The target is a CBS domain-containing protein from Halobacteriaceae.

Target sequence: MPPLVEDLMADDPIAIGVDASVRDAGTRLYEAAVGSLIVTSEKDVPVGIVTSTDVFRVMAETDASLSEISVSEYMSRPLLTVEADAPIRRAVRRMNEEEVEQLAIVEDYDVIGVLSRGDVIDAYEDLIKAAHVAERQPES

Starting nanobody binder, numbered sequentially along the chain: EVQLVESGGGQVETGGSLRLSCQASGSIYSINSMAWFRQRPGKEREFVATILIYGSSATYGSSVKGRFTISRDNAKSTVYLQMNSLKPEDTAVYYCYANSLRRSSWGQGTQVTVSS

Predicted structure:
């Protein structure tokens, strides 16, 4: 059976407010040992994703204090979605059609995960490796 | 999951050069950037350089611009830090870092010592 989006997604995403500083984002990323945060509005609506790479980009592009820069200035947007129970092929199709590398994963209008194209590639590479091992070990 | 293994550290005289390597394994396609950090004695860990895996962008901390170069070999899942014109203040443990949406990963570090 091909896997569902929920089988491959990074679940339990960590959120940060749209008005939070890049310093706050960097601290949160580091303390939680995660690579991304879902950026939410004052009404808890997801509006974007901020990553450790975004923090590094801020460091490169300005001498201003990281406390003075809002995550909203550097976050990736829009935050496109796919249902958790969708087949992976639908997620890949949506990434291709919308030219995005990541999607937020929803269940009953709640964001419950994130998925990247790389996550899909890693999962299918593992399946290919498992198939090759089985082919090289005939029944004895 | 992602495992990171640094190598290439050691002792070198002021003005010398070293090249650090960091090899990634595991869920390597989910990595979107890799970076080097360092921790000097008695100091907090500080950013040194970063490179995008799916692009050509490299970014450097101000104290190393012009002396250090980060590069990658995607076929080997390896990122390099070429350190030239080394100074005693570059003495530190250098850590490799990888970022994906799922999680960030750190290597165990490699010691660089620059003698006067």

All structures and changes in binding described here come from a model's predictions, and none is measured.

## Round 1

Problem: How do I28K in CDR1 and L101V in CDR3 affect the starting binder?

Solution: The modelled interaction gets much weaker. Originally, I28 hydrogen-bonds through its backbone to target D122, while L101 lies against target S36, I49, Q102, V114 and S116. The variant cannot be placed reliably, so its contacts are unknown. The shorter valine may underfill leucine's site, but either mutation could be responsible.

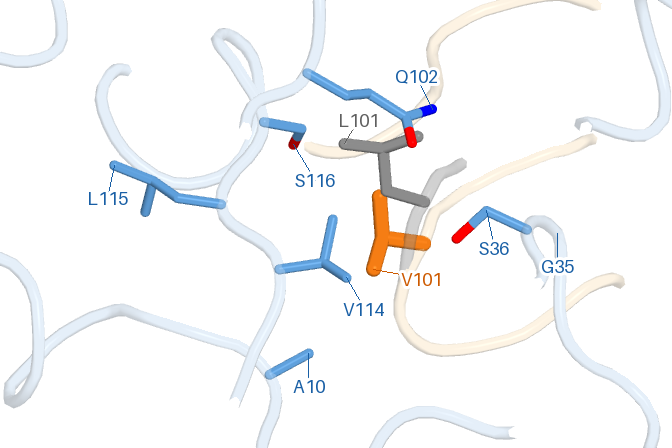
L101V near target S36, Q102, V114 and S116, with the old side chain gray, the new one orange and target residues blue. In every panel, a dashed line is a polar contact in that particular model; only those that persist from model to model count as bonds in the text.

## Round 2

Problem: What happens with L52F in CDR2 and L101I in CDR3?

Solution: This variant ranks lower than the starting design, which remains the current lead. Binder L52 has no consistent target contact to lose, whereas L101 is well embedded. Isoleucine is equally hydrophobic but branches nearer the backbone, so shape may matter, although the variant's position is too uncertain to tell.

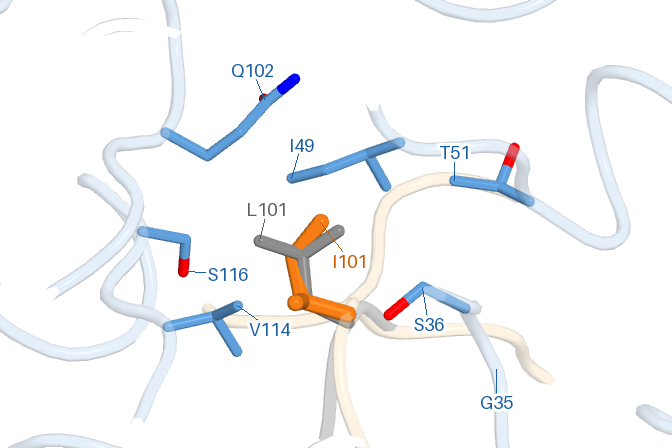
L101I beside target S36, I49, Q102 and V114.

## Round 3

Problem: S27K and Y29R add positive charge to CDR1. How does the binder fare?

Solution: It underperforms in silico, with no dependable binding geometry. Binder S27 only grazes target D122, but Y29 rests along a target helix at G118, I121, D122 and E125. Despite the acidic surroundings, arginine may be a poor substitute for that flat ring.

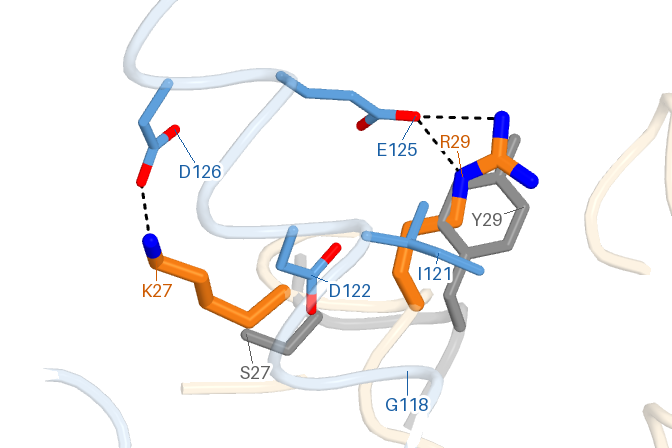
Y29R and S27K near target I121, D122, E125 and D126.

## Round 4

Problem: What follows from the aromatic mutations S30F in CDR1 and L101Y in CDR3?

Solution: The design ranks far lower, and the model cannot settle on a placement. Binder S30 sits against target D119 and hydrogen-bonds to D122. Phenylalanine lacks its hydroxyl, and both new rings may crowd sites that hold smaller residues.

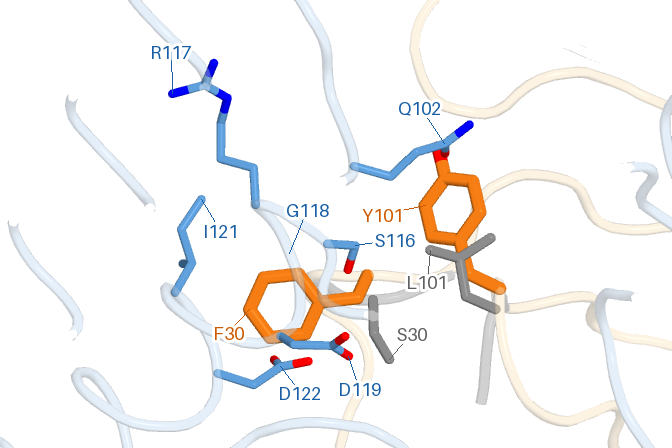
L101Y and S30F laid onto the earlier design's pose, near target Q102, S116, D119 and D122.

## Round 5

Problem: Does the modelled interaction change with T50I in CDR2 and R102T in CDR3?

Solution: It gets weaker. Binder T50 makes no lasting target contact, but R102 hydrogen-bonds to the backbone of target L8 and M9, touches A10 and forms a salt bridge with D119. Threonine has neither that reach nor that charge, a plausible cause, though the variant yields no trustworthy structure.

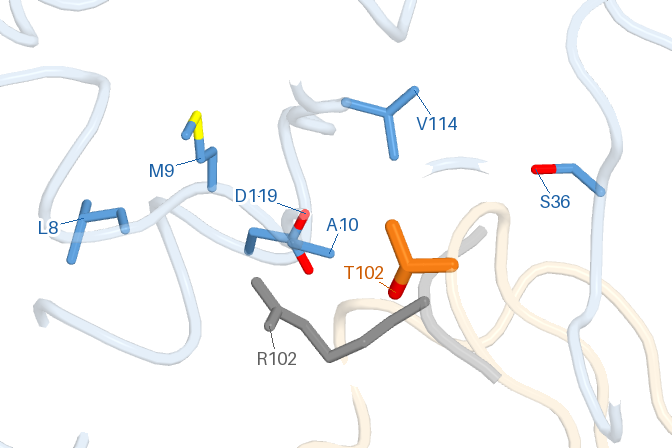
R102T near target L8, M9, A10 and D119.

## Round 6

Problem: How does Y29R fare alongside S33N, also in CDR1?

Solution: The pair underperforms badly in silico. Besides removing the Y29 ring, it replaces a serine that nestles against target T53 and hydrogen-bonds to it. Asparagine is also polar but may be too large there. The new contacts cannot be determined.

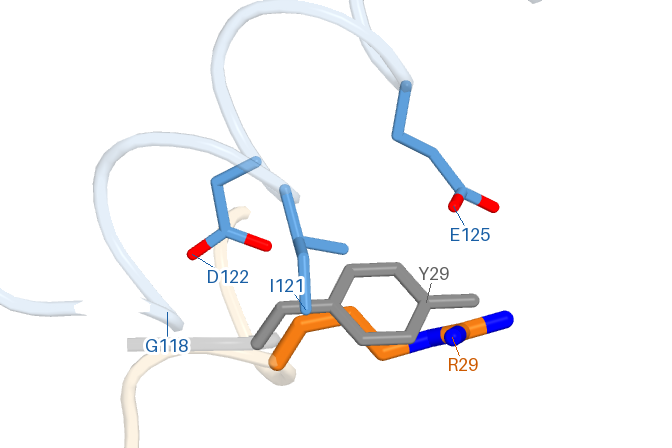
Y29R beside target G118, I121, D122 and E125.

## Round 7

Problem: What if Y29R is paired with S104G in CDR3?

Solution: The variant ranks far below the current lead and lacks a reliable placement. Binder S104 merely brushes target V34 and G35, so suspicion falls on losing Y29's helix contacts. Glycine could also loosen CDR3, however.

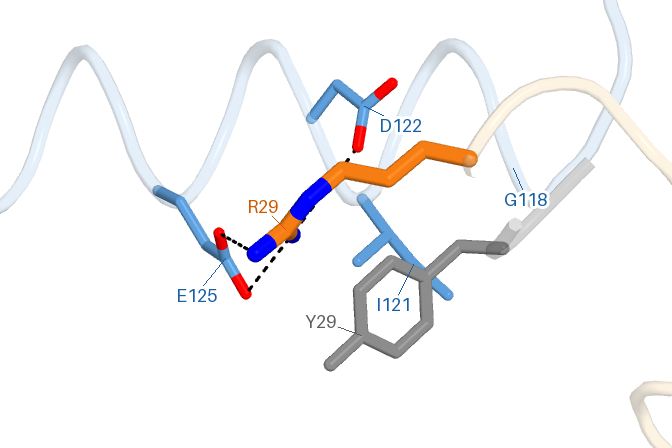
Y29R with target G118, I121, D122 and E125 drawn.

## Round 8

Problem: What do S30R and S33G do in CDR1?

Solution: They make the modelled interaction much weaker, leaving the binder's position unresolved. The serine hydroxyls that bond to target D122 and T53 are both gone. Arginine complements aspartate in charge, but position 30 may have room only for something small.

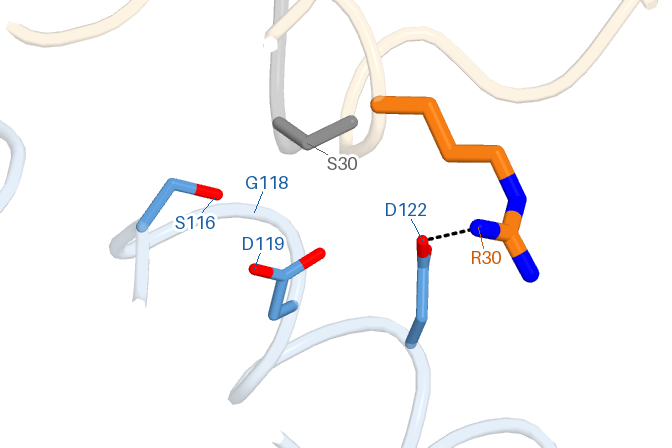
S30R near target S116, G118, D119 and D122.

## Round 9

Problem: How does S27K in CDR1 combine with T50A in CDR2?

Solution: The pair outperforms the starting design in silico and becomes the current lead. K27 lies against target D122, which serine scarcely reached, and A50 meets target F56, where threonine had no steady contact. Lysine plausibly suits the acidic helix, and alanine may let the ring approach. Their contributions cannot be separated, but S27K's presence here points toward Y29R as the trouble in round 3.

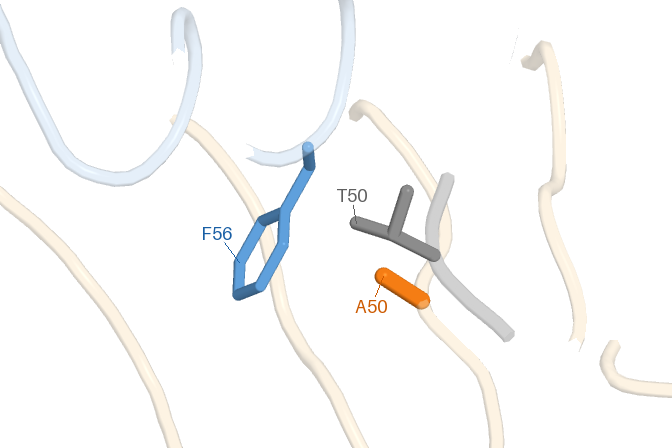
T50A beside target F56.

## Round 10

Problem: The current lead receives L52Y and T59M, both in CDR2. What results?

Solution: The modelled interaction gets much stronger, and both mutations carry forward. In the previous lead, binder L52 touches target R57 and T59 touches A60. Now Y52 leans on target T53, while M59 spans F56, R57 and A60, so the larger side chains seem to cover this helix better. Binder K27 also gains a salt bridge to D126 and N32 a hydrogen bond to T53, while S30 loses one to D119.

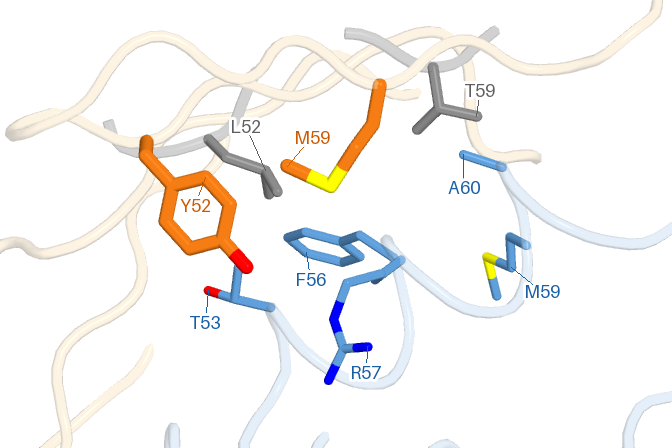
T59M and L52Y against target T53, F56, R57 and A60.

## Round 11

Problem: How do the neighboring CDR3 mutations L101H and R102W compare with the current lead?

Solution: They rank lower. H101 keeps backbone bonding to target S36 and adds a hydrogen bond to Q102, but loses leucine's contact with V114. W102 reaches target A10 and V114, yet gives up arginine's bonds to the L8 and M9 backbone. Binder S30 regains its bond to D119, while N99 loses one to S52. The new contacts apparently do not repay the losses.

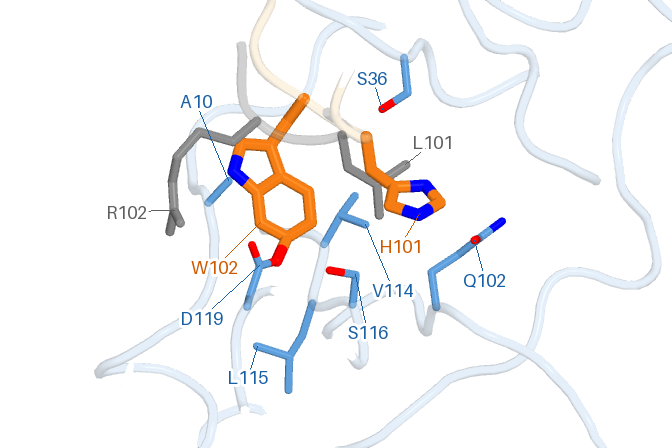
L101H and R102W among target A10, S36, Q102, V114 and S116.

## Round 12

Problem: What about L101S and R102M at the same positions?

Solution: This combination underperforms by a wide margin in silico. S101 hydrogen-bonds to target S116 and D119 but loses leucine's packing. M102 still touches target A10 but cannot donate arginine's hydrogen bonds. Binder N32 and N99 also lose bonds to T53 and S52. Making 101 polar and 102 hydrophobic seems to reverse what these sites prefer.

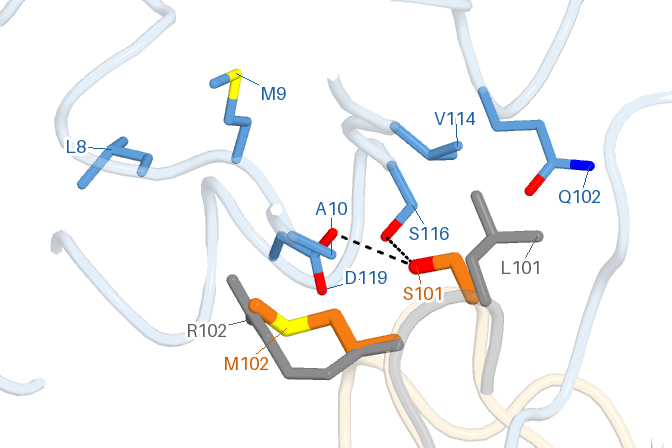
R102M and L101S near target L8, M9, A10, S116 and D119.

## Round 13

Problem: What is the effect of M59P in CDR2 with S104Q in CDR3?

Solution: The design ranks higher and takes over as the current lead. Binder S104 had a backbone bond to target A33, whereas the longer Q104 hydrogen-bonds to target S52 and the V34 backbone. P59 retains only R57 of methionine's partners. Elsewhere, binder Y52 bonds to the T53 backbone, S30 bonds to D119, and F47 shifts from target M59 to A60, while binder N32 and A35 lose contacts. Glutamine's polar reach is a likely contributor, but proline may help by stiffening the backbone.

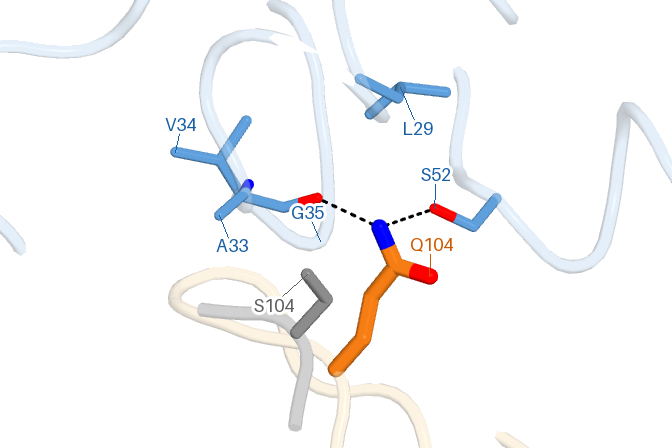
S104Q beside target A33, V34, G35 and S52.

## Round 14

Problem: How does the binder respond to N32D in CDR1 and S57M in CDR2?

Solution: Its modelled interaction weakens. Binder N32 only skims target T51, and D32 gains a hydrogen bond to T53. Binder S57 lightly touches target R57 and E61, while M57 finds no stable partner. Binder A35 and A50 gain contact with F56, but Y52 loses its bonds to target D54. That loss, or added negative charge near an acidic surface, may explain the decline.

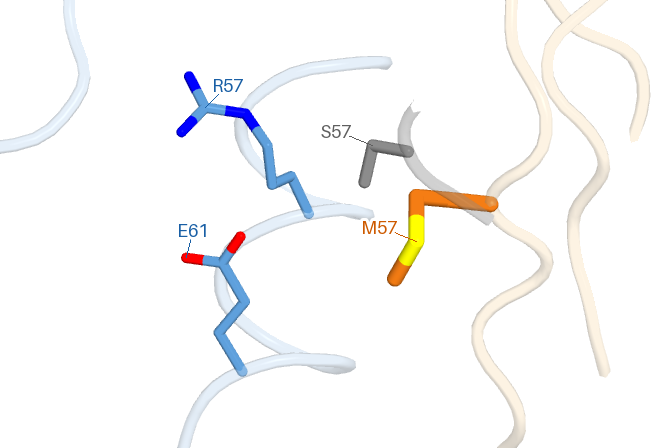
S57M near target R57 and E61.

## Round 15

Problem: What happens when S57M accompanies the CDR2 reversion Y52L?

Solution: The variant ranks below the current lead. M57 now contacts target R57, A60 and E61, and L52 still lies against T53 and R57. Leucine, however, cannot reproduce tyrosine's hydrogen bonds to the D54 side chain and the T53 and D54 backbone. Binder S30 also loses its D119 bond, and contacts around target F56 rearrange. This suggests the tyrosine hydroxyl matters, though S57M shares the suspicion.

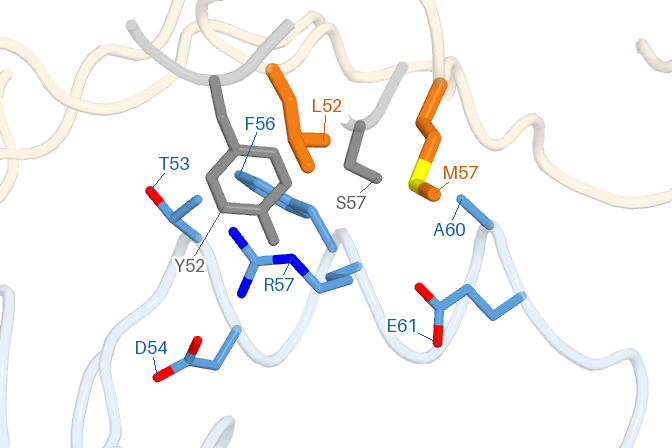
Y52L and S57M along target T53, D54, R57, A60 and E61.

## Round 16

Problem: How do A50N and Y54R in CDR2 perform?

Solution: They underperform sharply in silico. Binder Y54 rests against target E101, and R54 forms a salt bridge there instead. Position 50 makes only glancing contact either way, but Y52 loses its hydrogen bonds to target T53 and D54. The mutations may disturb the loop, costing more than the salt bridge provides.

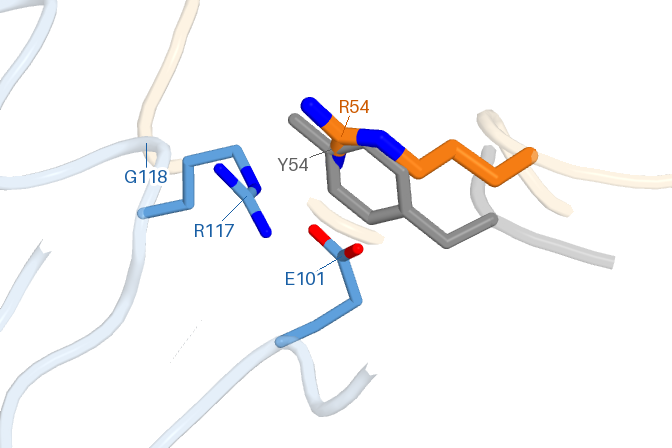
Y54R near target E101, R117 and G118.

## Round 17

Problem: What comes of Y29K in CDR1 with Y97F in CDR3?

Solution: The modelled interaction becomes far weaker. K29 keeps tyrosine's partners on the target helix, and F97 still meets target F56, so these contacts do not explain the drop. Elsewhere, binder R102 loses a backbone bond to G35, F47 leaves A60, and Q104 shifts its packing from S52 to V34. Lysine may cover the helix less snugly than a ring.

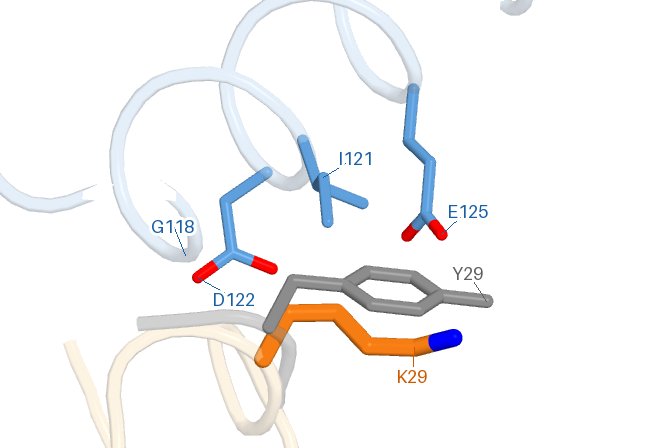
Y29K against target G118, I121, D122 and E125.

## Round 18

Problem: Where does the design rank with L101Y and R103M in CDR3?

Solution: It falls far below the current lead, with no credible placement. Binder R103 hardly contacts target A33, V34 and G35, whereas L101 bonds through its backbone to S36 and fits against I49, V114 and S116. As in round 4, tyrosine may be too bulky.

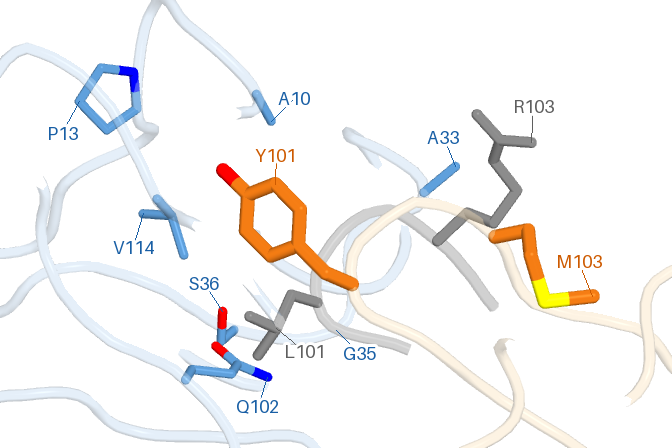
L101Y and R103M near target A33, G35, S36, Q102 and V114.

## The overall best design

The round 13 design ranks highest, far above the start, and its predicted interface is confident. It carries S27K, T50A, L52Y, T59P and S104Q.

Final sequence: EVQLVESGGGQVETGGSLRLSCQASGKIYSINSMAWFRQRPGKEREFVAAIYIYGSSAPYGSSVKGRFTISRDNAKSTVYLQMNSLKPEDTAVYYCYANSLRRQSWGQGTQVTVSS

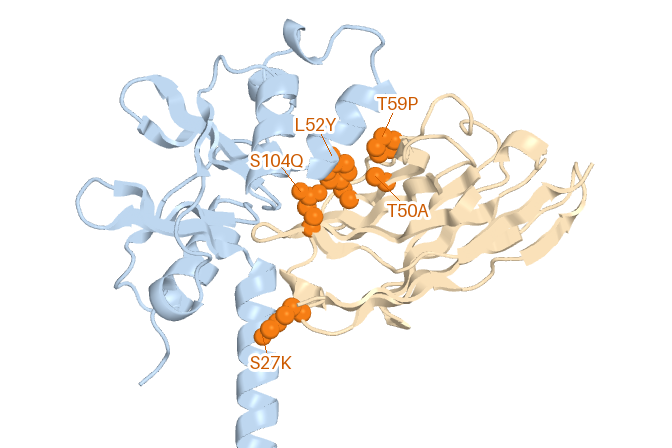
The whole final complex, with the target pale blue, the binder pale orange and side chains that differ from the start as orange spheres.

## What this target wants from a binder

Along the target's acidic helix from G118 to D126, the predictions favor lysine at binder position 27, an aromatic ring at 29 and a small hydroxyl-bearing residue at 30.

At the helix from S52 to E61, they favor binder F37, F47 and Y97 around target F56, with a small residue at 50. Serine at 33 and tyrosine at 52 supply hydrogen bonds, and proline at 59 is accommodated. Nearby, binder Y54 covers target E101.

In CDR3, they favor N99 against target G35, leucine at 101 against I49 and V114, arginine at 102 reaching the L8 and M9 backbone, and glutamine at 104 linking V34 and S52.

The predictions discourage replacing Y29, S30, S33, L101 or R102, placing methionine at 57, or disturbing Y52's hydrogen bonds. A new salt bridge or hydrogen bond appears not to be enough when established contacts are lost. Because every mutation comes with a partner, each single-position preference remains an inference.